Q: The target is an iron-sulfur cluster assembly accessory protein from Rickettsiales: MNNFNITNSAAKRISFLQNNSSEKKYFRISVNGGGCSGFMYEFVFTREKHENDLVFQKNSVFVLIDEISQKFLNNAKLEFIEELGNSYFQISNPNASSKCGCGNSFSL

The starting nanobody, numbered sequentially along its chain: QVQLVETGGGLVQPGGSLRLSCTASGFISSYFFMTWYRQAPGKQRELVAVIAKDGSFSNYTDSVRGRFTISRDNTKNMVYLQMNSLKPEDTAVYYCNVGRSSSWGQGTQVTVSS

Predicted starting complex, target first:
């Protein structure tokens, strides 16, 4: 039931940014309030895993999503986009009705 | 720390209904998520339901989907959990929460037993 996809491009970029740092063991994705559309995705490297976190793995990369955020991210996908001198992580979320800018803000 | 008060629990027969209520210190309209959790004896507290700030989105754990409904009334500063078709496995202490607060109320006991 907890479905979240991580692309090869996203996993490769996460691994590069971790740079073997013990403080960047996990890549956490959270849904919080904010942004121009009312909700936003937040991306944080952390060494902490909480007891009820859901864990998604692609290659050697572990992505954490807390149980509340997961209810907003079911069937979503994490991508890493590179275009015209710009690069960023993006969430493709079938539950979202709109996004701002780089895709980090959305409405429901 | 936010203060949370849950009410509405009780003893009910299988197939019955209960409506739980929750108040929080401050205005619930300032929190982006409202949730209900439950904890059965000897088990970890588990998420039951979540509702977004404006009520436009709600979701549930699979075991209660179709039977429970979370709602919020920002003008009354209340969060609700309507529980229908109750089963013995729904027996637990129910807790509400706001946002990602680590503060918990005392909860309200729901017991489903013949």
């Amino acid at each position: 039931m907890n479905n979240f996809n991580i692309t090869n491009s996203a996993a490769k970029r996460i691994s590069f940014l971790q740079n073997n740092s013990s403080e960047k063991k996990y890549f956490r994705i959270s849904v919080n309030g904010g942004g121009c559309s009312g909700f936003m995705y937040e991306f944080v490297f952390t060494r902490e895993k909480h007891e009820n976190d859901l864990v998604f793995q692609k290659n050697s990369v572990f992505v954490l999503i807390d149980e509340i955020s997961q209810k907003f991210l079911n069937n979503a996908k994490l991508e890493f986009i590179e275009e015209l001198g710009n690069s960023y992580f993006q969430i493709s979320n079938p539950n979202a009705s709109s996004k701002c800018g780089c895709g980090n803000s959305f409405s429901l | 720390q936010v203060q949370l008060v849950e009410t509405g629990g009780g003893l009910v027969q299988p197939g019955g209904s209960l409506r739980l209520s929750c108040t929080a210190s401050g205005f619930i309209s300032s929190y982006f998520f409202m949730t209900w959790y439950r904890q059965a004896p000897g088990k970890q507290r588990e998420l039951v339901a979540v509702i977004a700030k404006d009520g436009s989105f709600s979701n549930y754990t699979d075991s209660v989907r179709g039977r429970f409904t979370i709602s919020r009334d920002n003008t009354k500063n209340m969060v609700y959990l309507q529980m229908n078709s109750l089963k013995p496995e729904d027996t637990a202490v129910y807790y509400c929460n706001v946002g990602r607060s680590s503060s918990w109320g005392q909860g309200t006991q729901v017991t489903v037993s013949s």

All structures and statements about binding here come from prediction, not measurement.

Step 1 is F32I+R100Y. The binder's F32, in CDR1, rests on the target's G33. R100, in CDR3, forms a salt bridge with target D66 and hydrogen bonds to N32, S69 and the V31 backbone. What happens?

A: The calculation strongly disfavors the pair, and no reliable binding arrangement emerges. Losing the positive charge beside D66 may contribute.

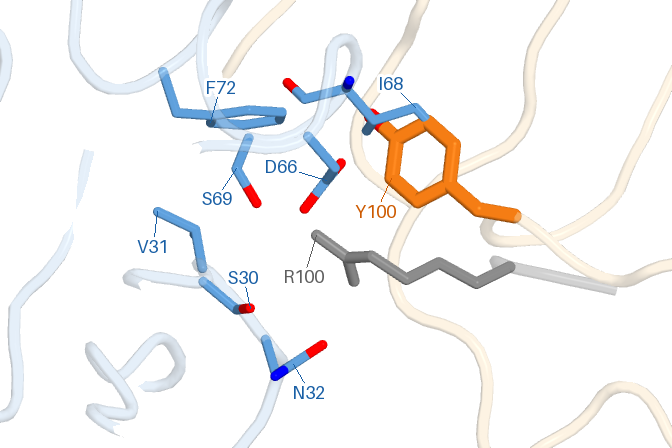
R100Y overlaid on the earlier design's pose near target V31, N32, D66 and S69, with the old side chain gray, the new orange and the target blue. These views use one predicted model apiece and draw its polar contacts as dashes; the description keeps to bonds found in a majority of the models.

Q: What about F32T+R100K, replacing the same two residues?

A: It is computed to be unfavorable. K100 keeps arginine's polar partners and adds target I68, while T32 touches target G33 and F39. However, binder F33 loses target V31, binder A52 loses F39, and binder R65 approaches the like-charged target K71. Weaker packing and repulsion could explain the decline.

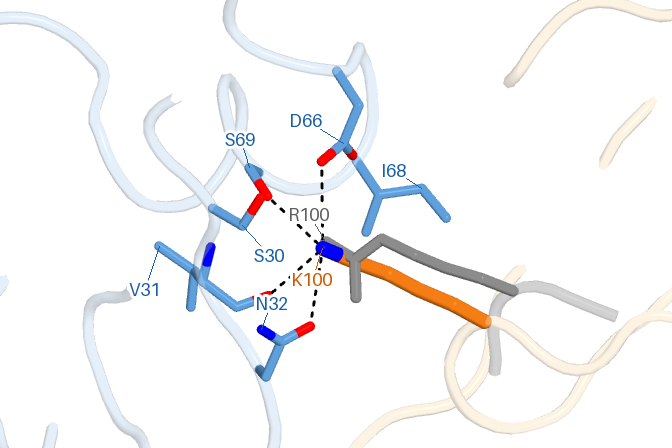
R100K beside target V31, N32, D66, I68 and S69.

Q: Next is F32I+F57Y. The binder's F57, in CDR2, lies against target K71, F72 and L108.

A: The calculation disfavors it. Y57 hydrogen-bonds to the K71 backbone and packs against F72, N95 and L108. I32 reaches target N32, G33 and F39, though binder F33 loses V31. These contacts offer no clear explanation.

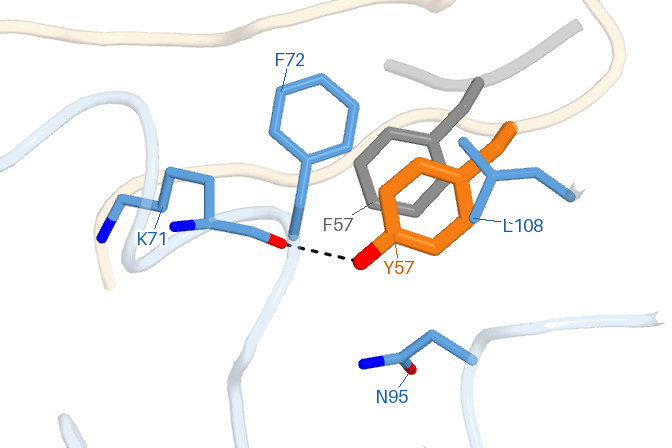
F57Y among target K71, F72, N95 and L108.

Q: How does F32I+R100K fare, again changing the contacts with target G33 and D66?

A: It is computed to be highly unfavorable, with no dependable placement on the target. Each edit allowed one with a different partner, so the combination may be the problem.

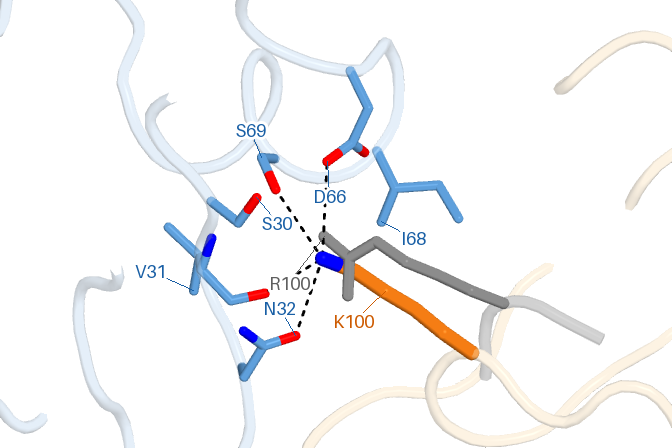
R100K with target V31, N32, D66 and S69.

Q: Step 5 is F32L+G99F. Besides F32 on target G33, it changes the binder's G99, a CDR3 residue that grazes target I68.

A: This is heavily disfavored by the calculation, which cannot settle on a complex. A ring replacing glycine could crowd the interface or strain the loop, although F32L may also matter.

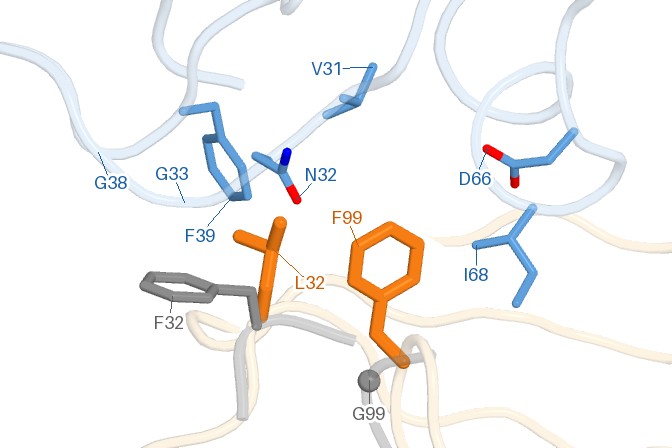
F32L+G99F near target G33, F39 and I68.

Q: And A52Y+S56L, in CDR2? The binder's A52 sits against target F39 and F72, while S56 brushes L108.

A: The pair is computed to be very unfavorable, leaving the binder's position uncertain. Tyrosine may be too large for the space beside those rings.

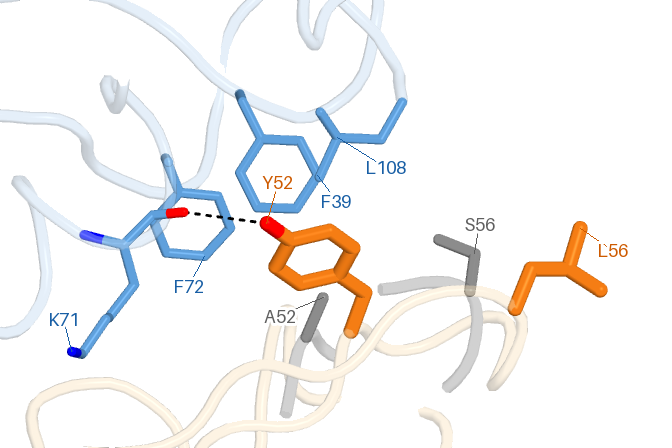
A52Y+S56L near target F39, F72 and L108.

Q: Step 7 is F33Y+A52T. The binder's F33, in CDR1, contacts target V31, N32, F39, I68 and F72, sharing both rings with A52.

A: The calculation is essentially indifferent, so the starting design remains the incumbent. Y33 keeps just I68 and F72, and T52 keeps F39. The lost contacts seem dispensable.

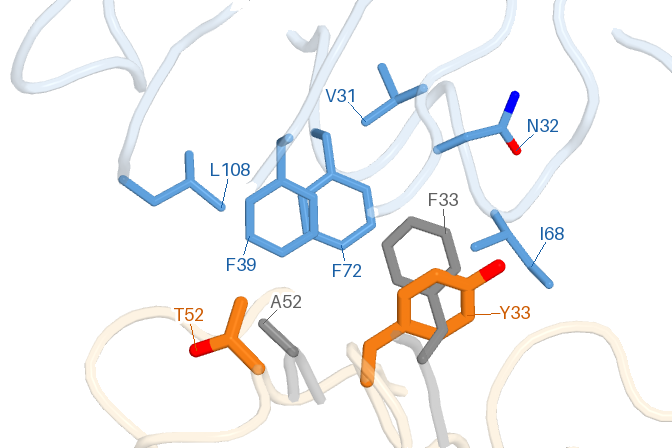
F33Y+A52T beside target F39, I68 and F72.

Q: What of F32P+S56N, replacing the ring on target G33 and the serine near L108?

A: It is favored by the calculation and becomes the incumbent. P32 still rests on G33, and N56 hydrogen-bonds to the L108 backbone, though binder F33 loses V31 and A52 loosens from F39. Proline may stiffen CDR1, or the new bond may help; their contributions cannot be separated.

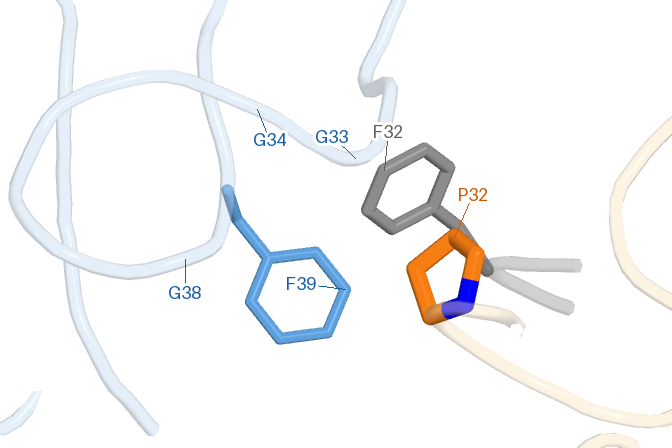
F32P next to target G33, G34, G38 and F39.

Q: Now N59Y+R100Y. The binder's N59, in CDR2, packs against target K71 and hydrogen-bonds to its backbone. R100 has its original polar partners and also touches target I68.

A: The calculation strongly disfavors this and yields no trustworthy arrangement. Changing two polar anchors to bulky rings together may be too disruptive.

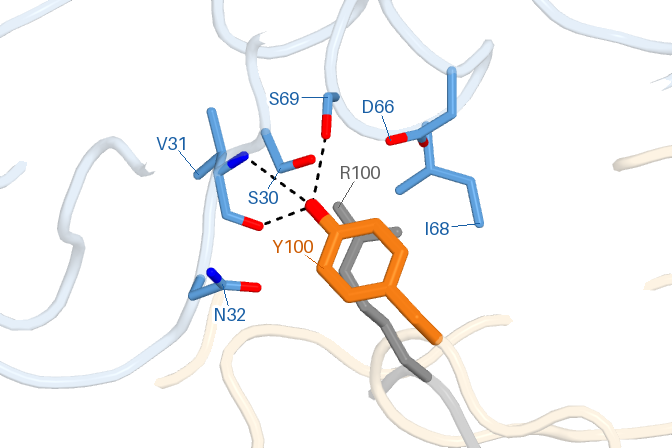
R100Y near target V31, N32, D66, I68 and S69.

Q: Step 10 is A52G+N59F. The binder's A52 now only skims target F39 and L108, and N59 holds K71.

A: It is computed to be highly unfavorable, again without a credible complex. Both variants with a ring at 59 behave this way, suggesting limited room beside K71, though glycine could also loosen CDR2.

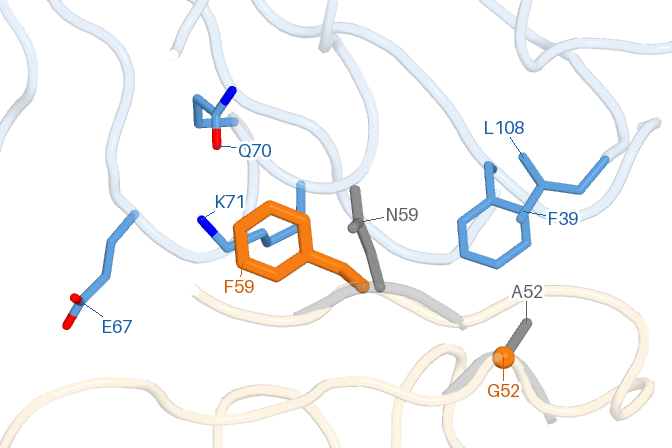
A52G+N59F overlaid on the earlier design's pose near target F39, K71 and L108.

Q: What about A52V+F57W? Alongside that lightly engaged alanine, the binder's F57 lies against target K71, F72, N95 and L108.

A: This is computed to be favorable and becomes the incumbent, retaining P32 and N56. V52 packs against F39 and F72, and W57 covers K71, F72 and L108. Larger nonpolar side chains probably fit this patch more snugly, although neither edit is isolated. Binder N56 loses its bond to L108, so that bond appears inessential.

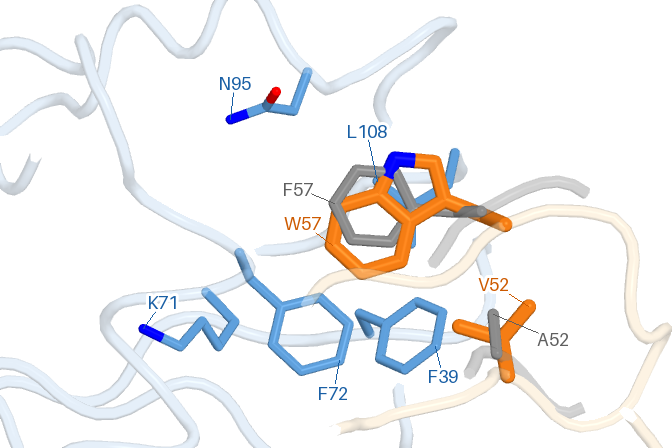
A52V+F57W among target F39, K71, F72, N95 and L108.

Q: Next comes N59T+G99D, at the binder's link to the target K71 backbone and its glycine near I68.

A: The calculation disfavors it by a wide margin. T59 touches K71 without the hydrogen bond, and D99 finds no stable partner. In the binder, R45 and L47 lose backbone bonds to target N52 and E67, and V50 leaves K71. An acid near the greasy I68 and acidic D66 may unsettle the interface.

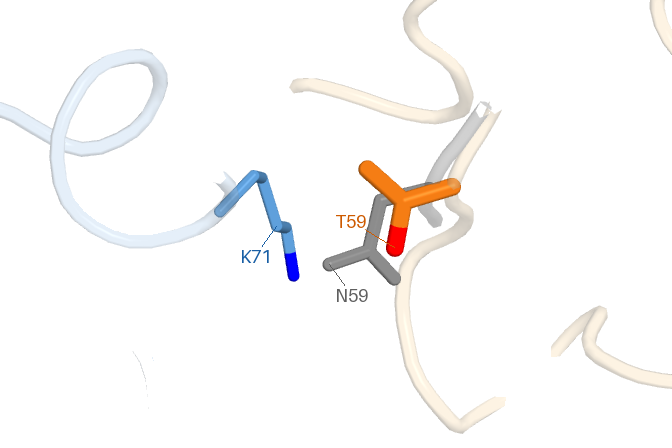
N59T beside target K71.

Q: Step 13 is N59S+R100K, changing the residues that hold target K71 and D66.

A: It is computed to be roughly neutral, and the incumbent stays. K100 preserves the salt bridge and hydrogen bonds and adds target I68. S59 only packs against K71, but the backbone of binder Y60 gains a hydrogen bond to that residue, perhaps compensating.

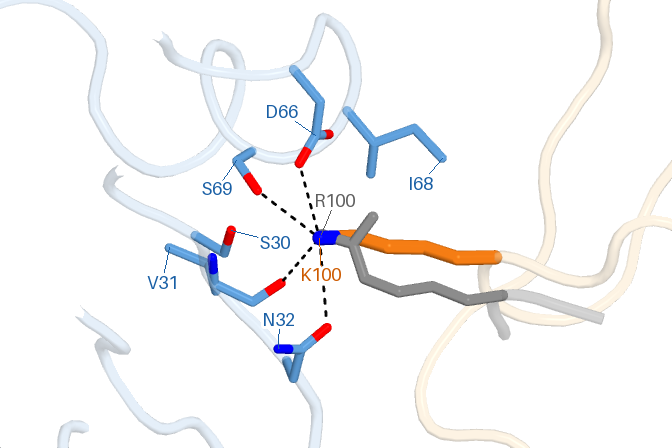
R100K among target V31, N32, D66, I68 and S69.

Q: And F33M+W57F? The binder's F33 now contacts target I68 and F72, while W57 spans K71, F72 and L108.

A: The pair is strongly disfavored by the calculation. M33 trades I68 for F39, and F57 trades K71 for N95. Binder N56 regains its L108 bond and R100 touches I68, but these apparently cannot offset weaker aromatic packing around F72.

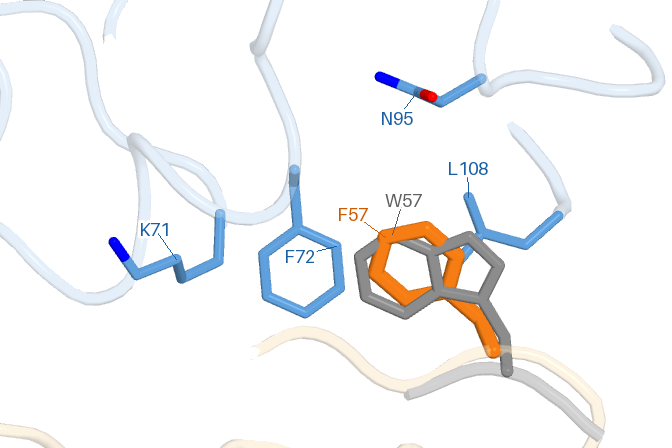
W57F beside target K71, F72, N95 and L108.

Q: What does W57F+R100Y do, replacing that tryptophan and the arginine paired with target D66?

A: It is computed to be unfavorable. F57 again exchanges K71 for N95. Y100 hydrogen-bonds to target D66, S69 and the V31 backbone and packs against D66 and I68, so tyrosine can fit. Yet the salt bridge and target N32 bond vanish, as do the backbone bonds from binder R45 and L47. Any of these losses could matter.

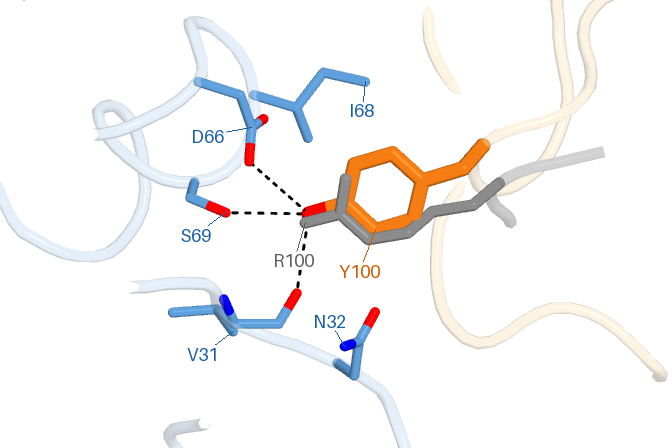
R100Y among target V31, N32, D66, I68 and S69.

Q: Step 16 is V52D+N56Q. The binder's V52 sits against target F39 and F72, and N56 is in marginal contact with L108.

A: The calculation disfavors it. D52 scarcely reaches F39, and Q56 has no lasting contact. A carboxylate, costly to remove from water, probably suits these nonpolar rings poorly.

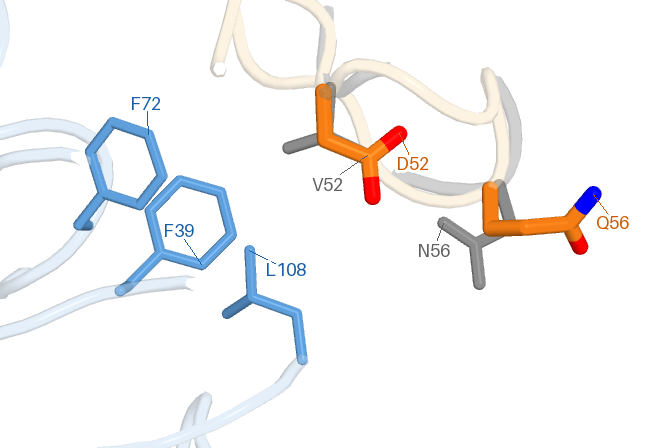
V52D+N56Q near target F39, F72 and L108.

Q: Which design is best overall?

A: The step 11 design, carrying F32P+A52V+S56N+F57W. The calculation favors it greatly over the start, though its modelled interface is only moderately certain. Its sequence is: QVQLVETGGGLVQPGGSLRLSCTASGFISSYPFMTWYRQAPGKQRELVAVIVKDGNWSNYTDSVRGRFTISRDNTKNMVYLQMNSLKPEDTAVYYCNVGRSSSWGQGTQVTVSS

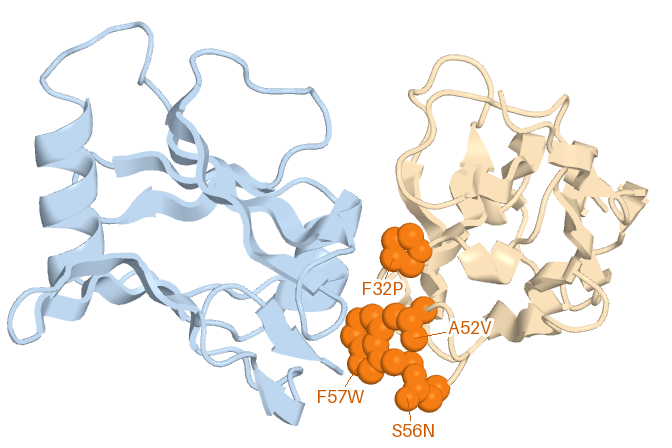
The final complex, with the target pale blue, the binder pale orange and side chains differing from the start as orange spheres.

Q: What does this target want from a binder?

A: The predictions favor nonpolar cover for target F39, I68, F72 and L108: an aromatic at binder 33, valines at 50 and 52, and tryptophan at 57. They favor a positive side chain at 100, arginine or in some settings lysine, to meet target D66, S69, N32 and V31. A small polar residue at 59 suits target K71, and proline at 32 sits well on G33. The framework contributes too, with binder Y37 and L47 against target I68, and Q44, R45, L47 and D62 hydrogen-bonding to target E51, N52, E67 and M1, respectively.

The predictions argue against rings at binder 52 or 59, aspartate at 52, methionine at 33, isoleucine at 32, tyrosine at 100, and replacing G99 with a bulky or acidic residue. Because every edit comes paired with another, these preferences remain inferences.